Scientist: The target is a short chain dehydrogenase-like proteobacteria domain-containing protein from Erythrobacter.

Target sequence: MTLAQYHVSDLPEGPLQASAVFFAGHLDAVREAMGKGDLVIVLPPAGPDHTDWRQSLARDLARDAAPTRVNVIGAGDETQCRALIGYLAGAKGVTGHYAQTHD

Starting minibinder sequence: NKSRSERLEEFFEQIYNMHEENGGDPDDFLEYLEDVLEEAKDEEERRAIKRILKKYAEIFERRRNQ

The predicted pose of the binder on its target:
């Protein structure tokens, strides 16, 4: 069973600007993807000043999508990102989480 | 400067915490780690993942005996 992935390649460095761009540019496509099944959203690497909006995003999307699972990843390390996506694919009931990969 | 092994341990601890928060079955987490071990890219990574797998297997065994 494969987990659908929505990749965001570019966001502004500031957390206010990044969240604004995400909601304006990506939210509709993400909601369409959620309608097709469980989803992981892969966002670009970001510092700790992005954690609050990314955690809130994951929780809000998961509530909106239930019982469909939605989780968010910060894509800092390719190997860790692949391992985390692999975990989420098999982890029934795991939803609304934001997890970072670093290095 | 963290070693490659230390970074992997921190990463899998994050996944472990997520698994526990959601009431995940210990056997499912160990099976996941075995799958990761099988796909390890080199011997250094294999050794680190084997150690991590042993760590969590011992944690779960201790909990069963309580």
């Amino acid at each position: 069973m494969t987990l659908a992935q929505y990749h965001v390649s570019d966001l502004p460095e500031g957390p206010l600007q990044a969240s604004a761009v995400f909601f304006a540019g990506h939210l509709d496509a993400v909601r369409e993807a959620m309608g097709k099944g469980d989803l992981v959203i892969v966002l670009p690497p970001a510092g700790p000043d992005h954690t609050d909006w990314r955690q809130s995003l994951a929780r809000d999307l998961a509530r909106d999508a239930a019982p469909t699972r939605v989780n968010v990843i910060g894509a800092g390390d390719e190997t860790q990102c692949r391992a985390l996506i692999g975990y989420l694919a098999g982890a029934k009931g795991v939803t609304g989480h934001y997890a970072q990969t670093h290095d | 400067n963290k070693s490659r092994s230390e970074r992997l341990e921190e990463f899998f601890e994050q996944i472990y915490n997520m698994h526990e928060e959601n009431g995940g079955d210990p056997d499912d987490f160990l099976e996941y780690l075995e799958d990761v071990l099988e796909e390890a890219k080199d011997e250094e990574e294999r050794r680190a993942i084997k150690r991590i797998l042993k760590k969590y297997a011992e944690i779960f065994e201790r909990r069963r005996n309580q």

Colleague: All structures and outcomes here are computed predictions, untested by experiment.

Scientist: Does the binder trial p.Arg7Glu + p.Ile15Leu + p.His19Asn + p.Asn22Leu tend to improve or spoil binding?

Colleague: It is predicted to spoil it badly, so the starting design remains the baseline. Originally, binder Arg7 rests against target Asp103, Ile15 against target Leu84 and Tyr87, and His19 and Asn22 hydrogen-bond to target Tyr87 and His97 respectively. The variant has no reliable placement, and no single substitution can be blamed.

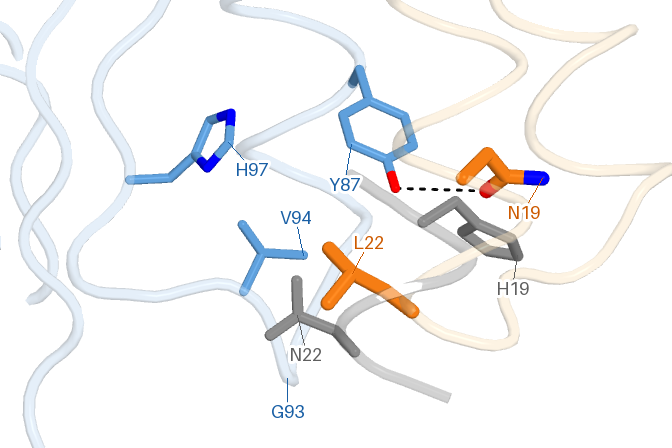
Binder p.Asn22Leu + p.His19Asn near target Tyr87, Val94 and His97, with old side chains gray, new ones orange and target residues blue. These views use one predicted model apiece and draw its polar contacts as dashes; a bond that most other predictions lack is treated as absent in the text.

Scientist: What would you expect p.Arg7Asn + p.His19Ile to do to binding strength?

Colleague: Probably weaken it greatly. Isoleucine cannot reproduce binder His19's hydrogen bond to target Tyr87, and asparagine has less reach toward target Asp103. Either could matter, but the bound arrangement is uncertain.

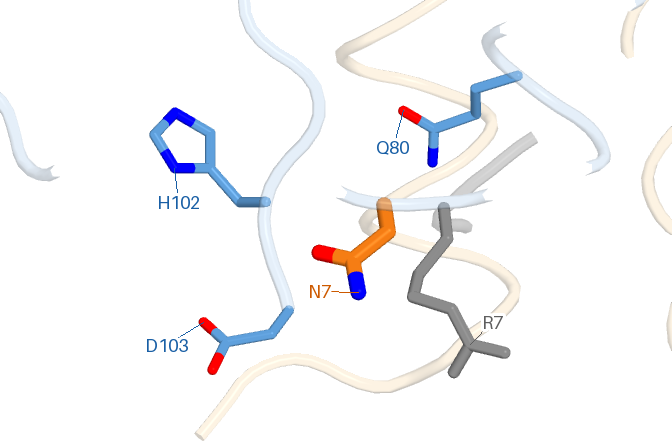
Binder p.Arg7Asn near target Gln80, His102 and Asp103.

Scientist: Would p.Arg7Glu + p.Met18Ser destabilise the complex?

Colleague: Yes, severely, according to the prediction. Glutamate may repel target Asp103, while serine lacks the nonpolar bulk that binder Met18 sets against target Tyr87, Val94 and His97. Without a dependable structure, both explanations are inferences.

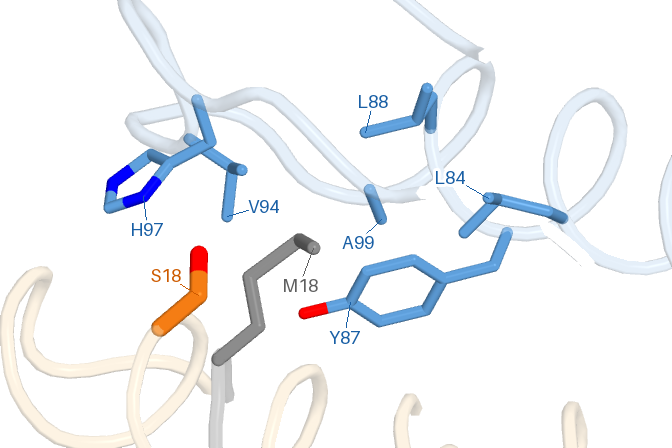
Binder p.Met18Ser among target Tyr87, Val94 and His97.

Scientist: Is binding lower or higher after p.Ile15Val?

Colleague: Predicted binding is higher, making this the baseline. Valine keeps the contact with target Tyr87 but gives up Leu84, while binder Arg7 gains a hydrogen bond to the backbone of target Asp103. The smaller side chain may let the binder's first helix settle better.

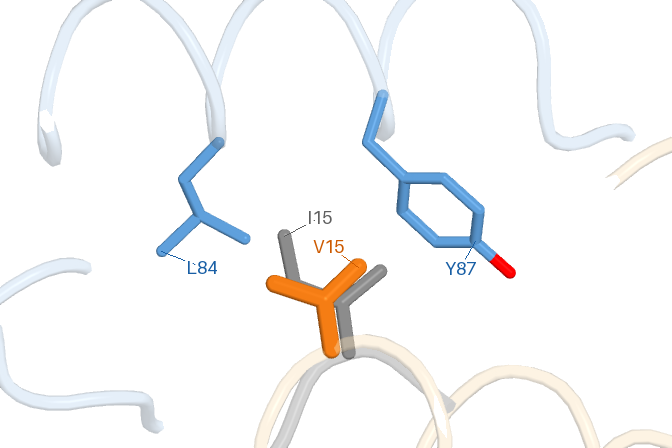
Binder p.Ile15Val beside target Leu84 and Tyr87.

Scientist: Does p.Met18Leu + p.Tyr56Ile improve or spoil binding?

Colleague: Neither, in the prediction, so neither is kept. Leucine meets the same target residues as methionine, and binder position 56, in the third helix, makes no lasting contact. New packing against target Thr79 and Tyr87 may offset lost hydrogen bonds to the target backbone at Gln100 and Asp103.

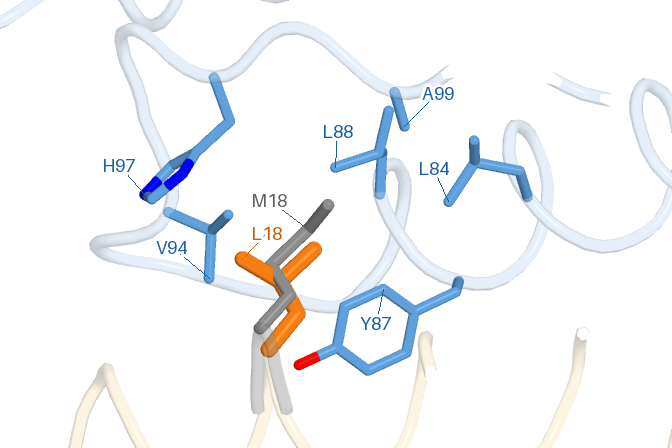
Binder p.Met18Leu among target Tyr87, Val94 and His97.

Scientist: What should p.Asn22Ser do to binding strength, if anything?

Colleague: It is expected to weaken it. Binder Asn22 lies against target Val94 and hydrogen-bonds to His97, whereas serine only grazes target Tyr87, Gly93 and Val94. It is probably too short for this spot, and asparagine stays.

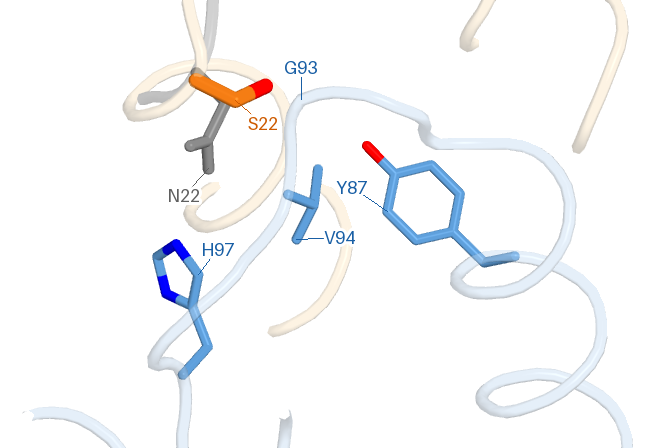
Binder p.Asn22Ser near target Gly93, Val94 and His97.

Scientist: Would you expect p.Met18Leu + p.Ala40Leu + p.Ala57Arg + p.Glu61Ala to destabilise the complex?

Colleague: No, it is predicted to be stabilised, and all four join the baseline. Binder Leu18 keeps methionine's partners, while the binder's loop residue Leu40 brushes target Thr79 and its Glu45 settles against that threonine. Binder positions 57 and 61 make no steady contact, and hydrogen bonds to target Gln100 and His97 disappear, so the contacts do not clearly explain the gain.

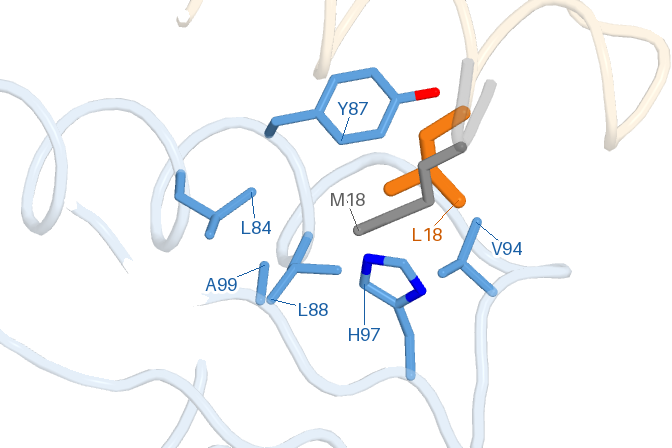
Binder p.Met18Leu with target Leu84, Tyr87, Val94 and His97.

Scientist: Is binding lower or higher with p.Gln14Met + p.Glu38Ala?

Colleague: Higher, as modelled, and both carry forward. Binder Gln14 only skims target Gln100 in the baseline, whereas methionine rests on target Ala99, in a strand. That nonpolar pairing may help, although binder position 38, with no lasting target contact, could contribute indirectly.

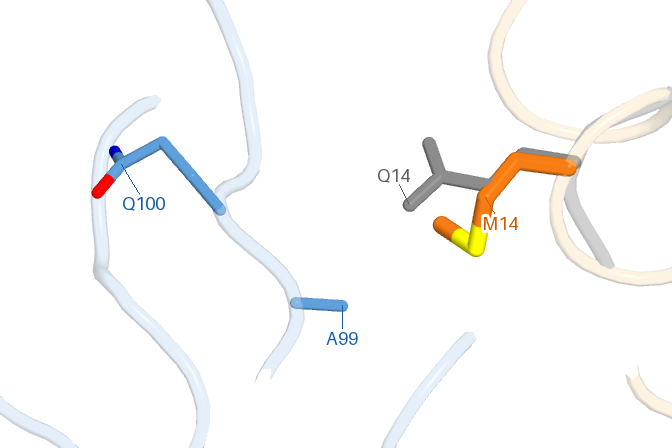
Binder p.Gln14Met beside target Ala99 and Gln100.

Scientist: Does p.Val15Tyr + p.His19Leu tend to improve or spoil binding?

Colleague: It is predicted to spoil it badly, leaving no trustworthy placement. Both original residues touch target Tyr87. A bulky tyrosine may crowd that ring, and leucine cannot supply histidine's hydrogen bond.

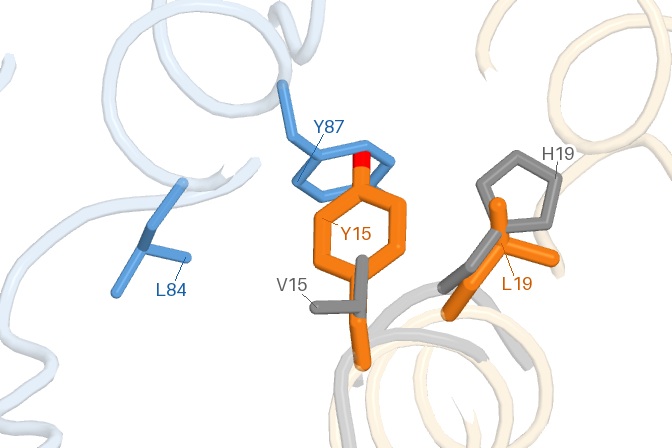
Binder p.Val15Tyr + p.His19Leu, laid onto the earlier design's pose, near target Leu84 and Tyr87.

Scientist: What would p.His19Val + p.Asn22Met do to binding strength?

Colleague: I expect much weaker binding, with no clear docking arrangement. Binder His19's hydrogen bond to target Tyr87 is again impossible, and methionine may fit against target Val94 less well than asparagine. Their effects cannot be separated.

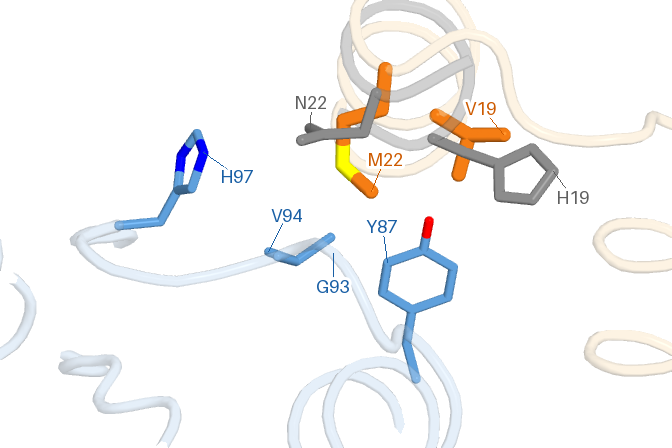
Binder p.Asn22Met + p.His19Val, laid onto the earlier design's pose, near target Tyr87, Val94 and His97.

Scientist: Would p.Phe11Leu + p.Tyr32Ile destabilise the complex?

Colleague: Yes, that is the prediction. Binder Leu11 retains target Gln80, Ala83 and Leu84 as partners. In the binder's second helix, Ile32 touches target Tyr87, Gly90 and Ala91 but loses tyrosine's hydrogen bond to the Ala83 backbone. Binder Leu18 also leaves target Tyr87, suggesting that replacing both rings shifts the fit.

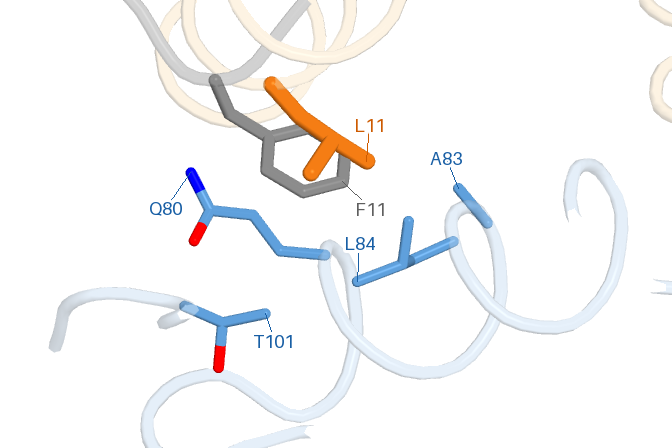
Binder p.Phe11Leu among target Gln80, Ala83 and Leu84.

Scientist: Is binding lower or higher after p.Phe11Tyr?

Colleague: Far lower, by prediction. Binder Phe11 nestles against Gln80, Ala83 and Leu84 on the target helix, while the variant cannot be placed reliably. Only a hydroxyl is added, so the site probably lacks room or a hydrogen-bond partner for it.

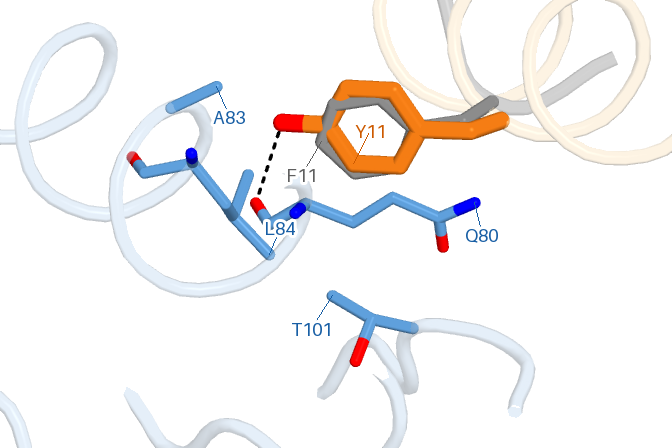
Binder p.Phe11Tyr among target Gln80, Ala83, Leu84 and Thr101.

Scientist: Does p.Phe12Val + p.Leu18Trp improve or spoil binding?

Colleague: It spoils predicted binding greatly. Binder position 12 loses target Ala83. Tryptophan keeps target Val94 and His97 and adds Leu84, Leu88 and Ala99, but abandons Tyr87. The broader reach apparently does not make up for the losses.

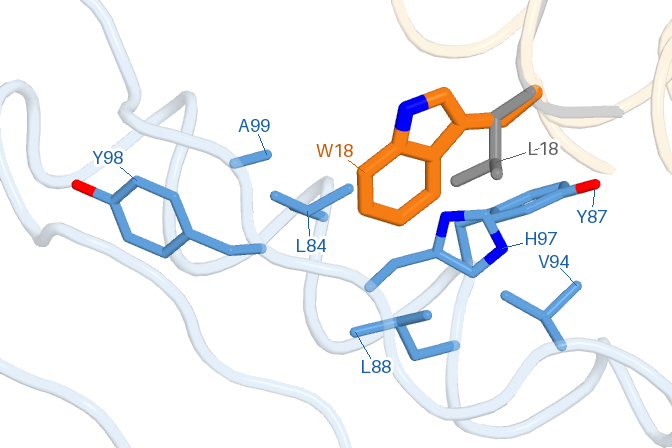
Binder p.Leu18Trp among target Leu84, Tyr87, Leu88 and His97.

Scientist: What would you expect p.Phe11Ile + p.Glu45Leu to do to binding?

Colleague: Probably weaken it sharply, so the baseline stands. Isoleucine misses target Leu84, and leucine loses glutamate's packing and hydrogen bond with target Thr79. Binder Met14 also leaves target Ala99. New polar links to target Asp77 and Gln80 seem insufficient compensation.

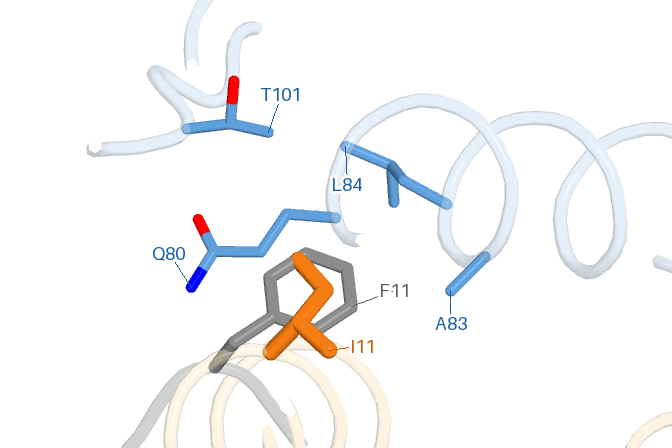
Binder p.Phe11Ile near target Gln80, Ala83 and Leu84.

Scientist: Would p.Leu8Phe + p.Phe12Leu destabilise the complex?

Colleague: No, the modelled complex is stabilised and becomes the baseline. Binder Phe8 leans on target Gln80, which leucine only grazed. Binder position 12 releases target Ala83, but the binder's Val36 takes it up. Binder Phe11 reaches target Thr101, and binder Asn22 regains its hydrogen bond to target His97, though the one to target Thr79 goes. Moving the ring one helical turn may improve the overall seating.

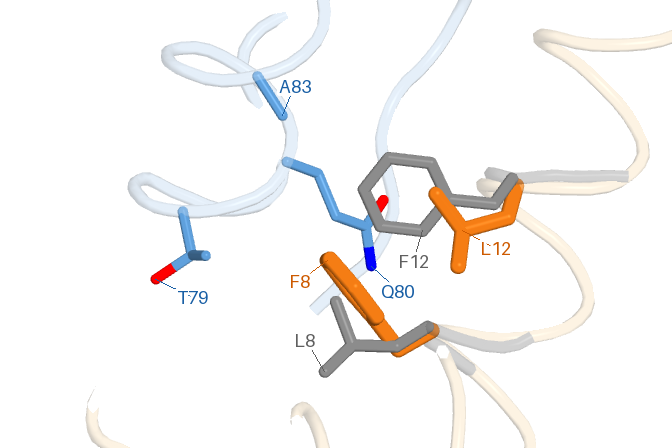
Binder p.Leu8Phe + p.Phe12Leu beside target Thr79, Gln80 and Ala83.

Scientist: Is binding lower or higher after p.Arg4His + p.Tyr32Trp?

Colleague: Neither; predicted binding is essentially the same, and the baseline stays. Binder His4 makes a faint new contact with target Asp77. Tryptophan preserves the hydrogen bond to target Ala83's backbone and the contact with Tyr87, adding packing on Ala83 without evident benefit.

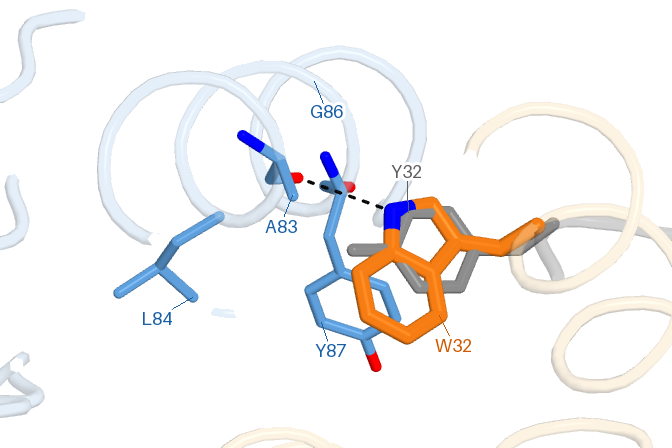
Binder p.Tyr32Trp beside target Ala83 and Tyr87.

Scientist: Which design is best overall?

Colleague: The one combining p.Leu8Phe + p.Phe12Leu + p.Gln14Met + p.Ile15Val + p.Met18Leu + p.Glu38Ala + p.Ala40Leu + p.Ala57Arg + p.Glu61Ala. It is predicted to be far better than the start, with a confidently modelled interface.

Its sequence: NKSRSERFEEFLEMVYNLHEENGGDPDDFLEYLEDVLAELKDEEERRAIKRILKKYREIFARRRNQ

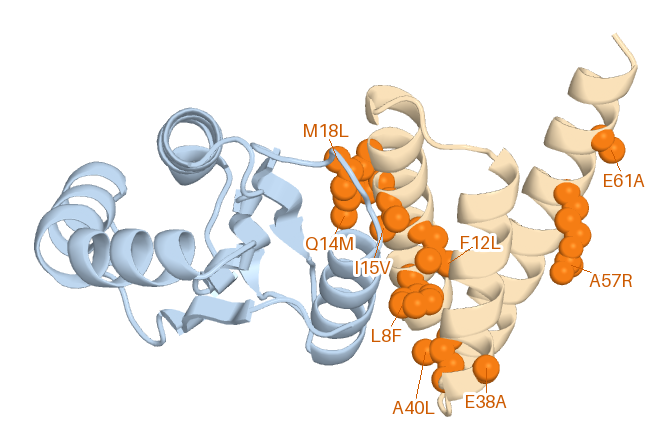
The whole final complex, with the target pale blue, the binder pale orange and side chains that differ from the start as orange spheres.

Scientist: What does this target want from a binder?

Colleague: The predictions favor a closely fitted, mostly nonpolar face on the binder's first helix: Phe8 against target Gln80, Phe11 against target Ala83 and Leu84, Met14 against target Ala99, compact Val15 against target Tyr87, and leucine or methionine at 18 against target Tyr87, Val94 and His97.

They also favor hydrogen bonds around that face: binder His19 to target Tyr87, Asn22 to target His97, and tyrosine or tryptophan at 32 to target Ala83's backbone.

Single substitutions argue against tyrosine at binder position 11 and serine at 22. Replacing binder Arg7 or His19, shrinking Phe11, or putting large rings at 15 or 18 also looks unfavorable, though that evidence comes only from combined substitutions.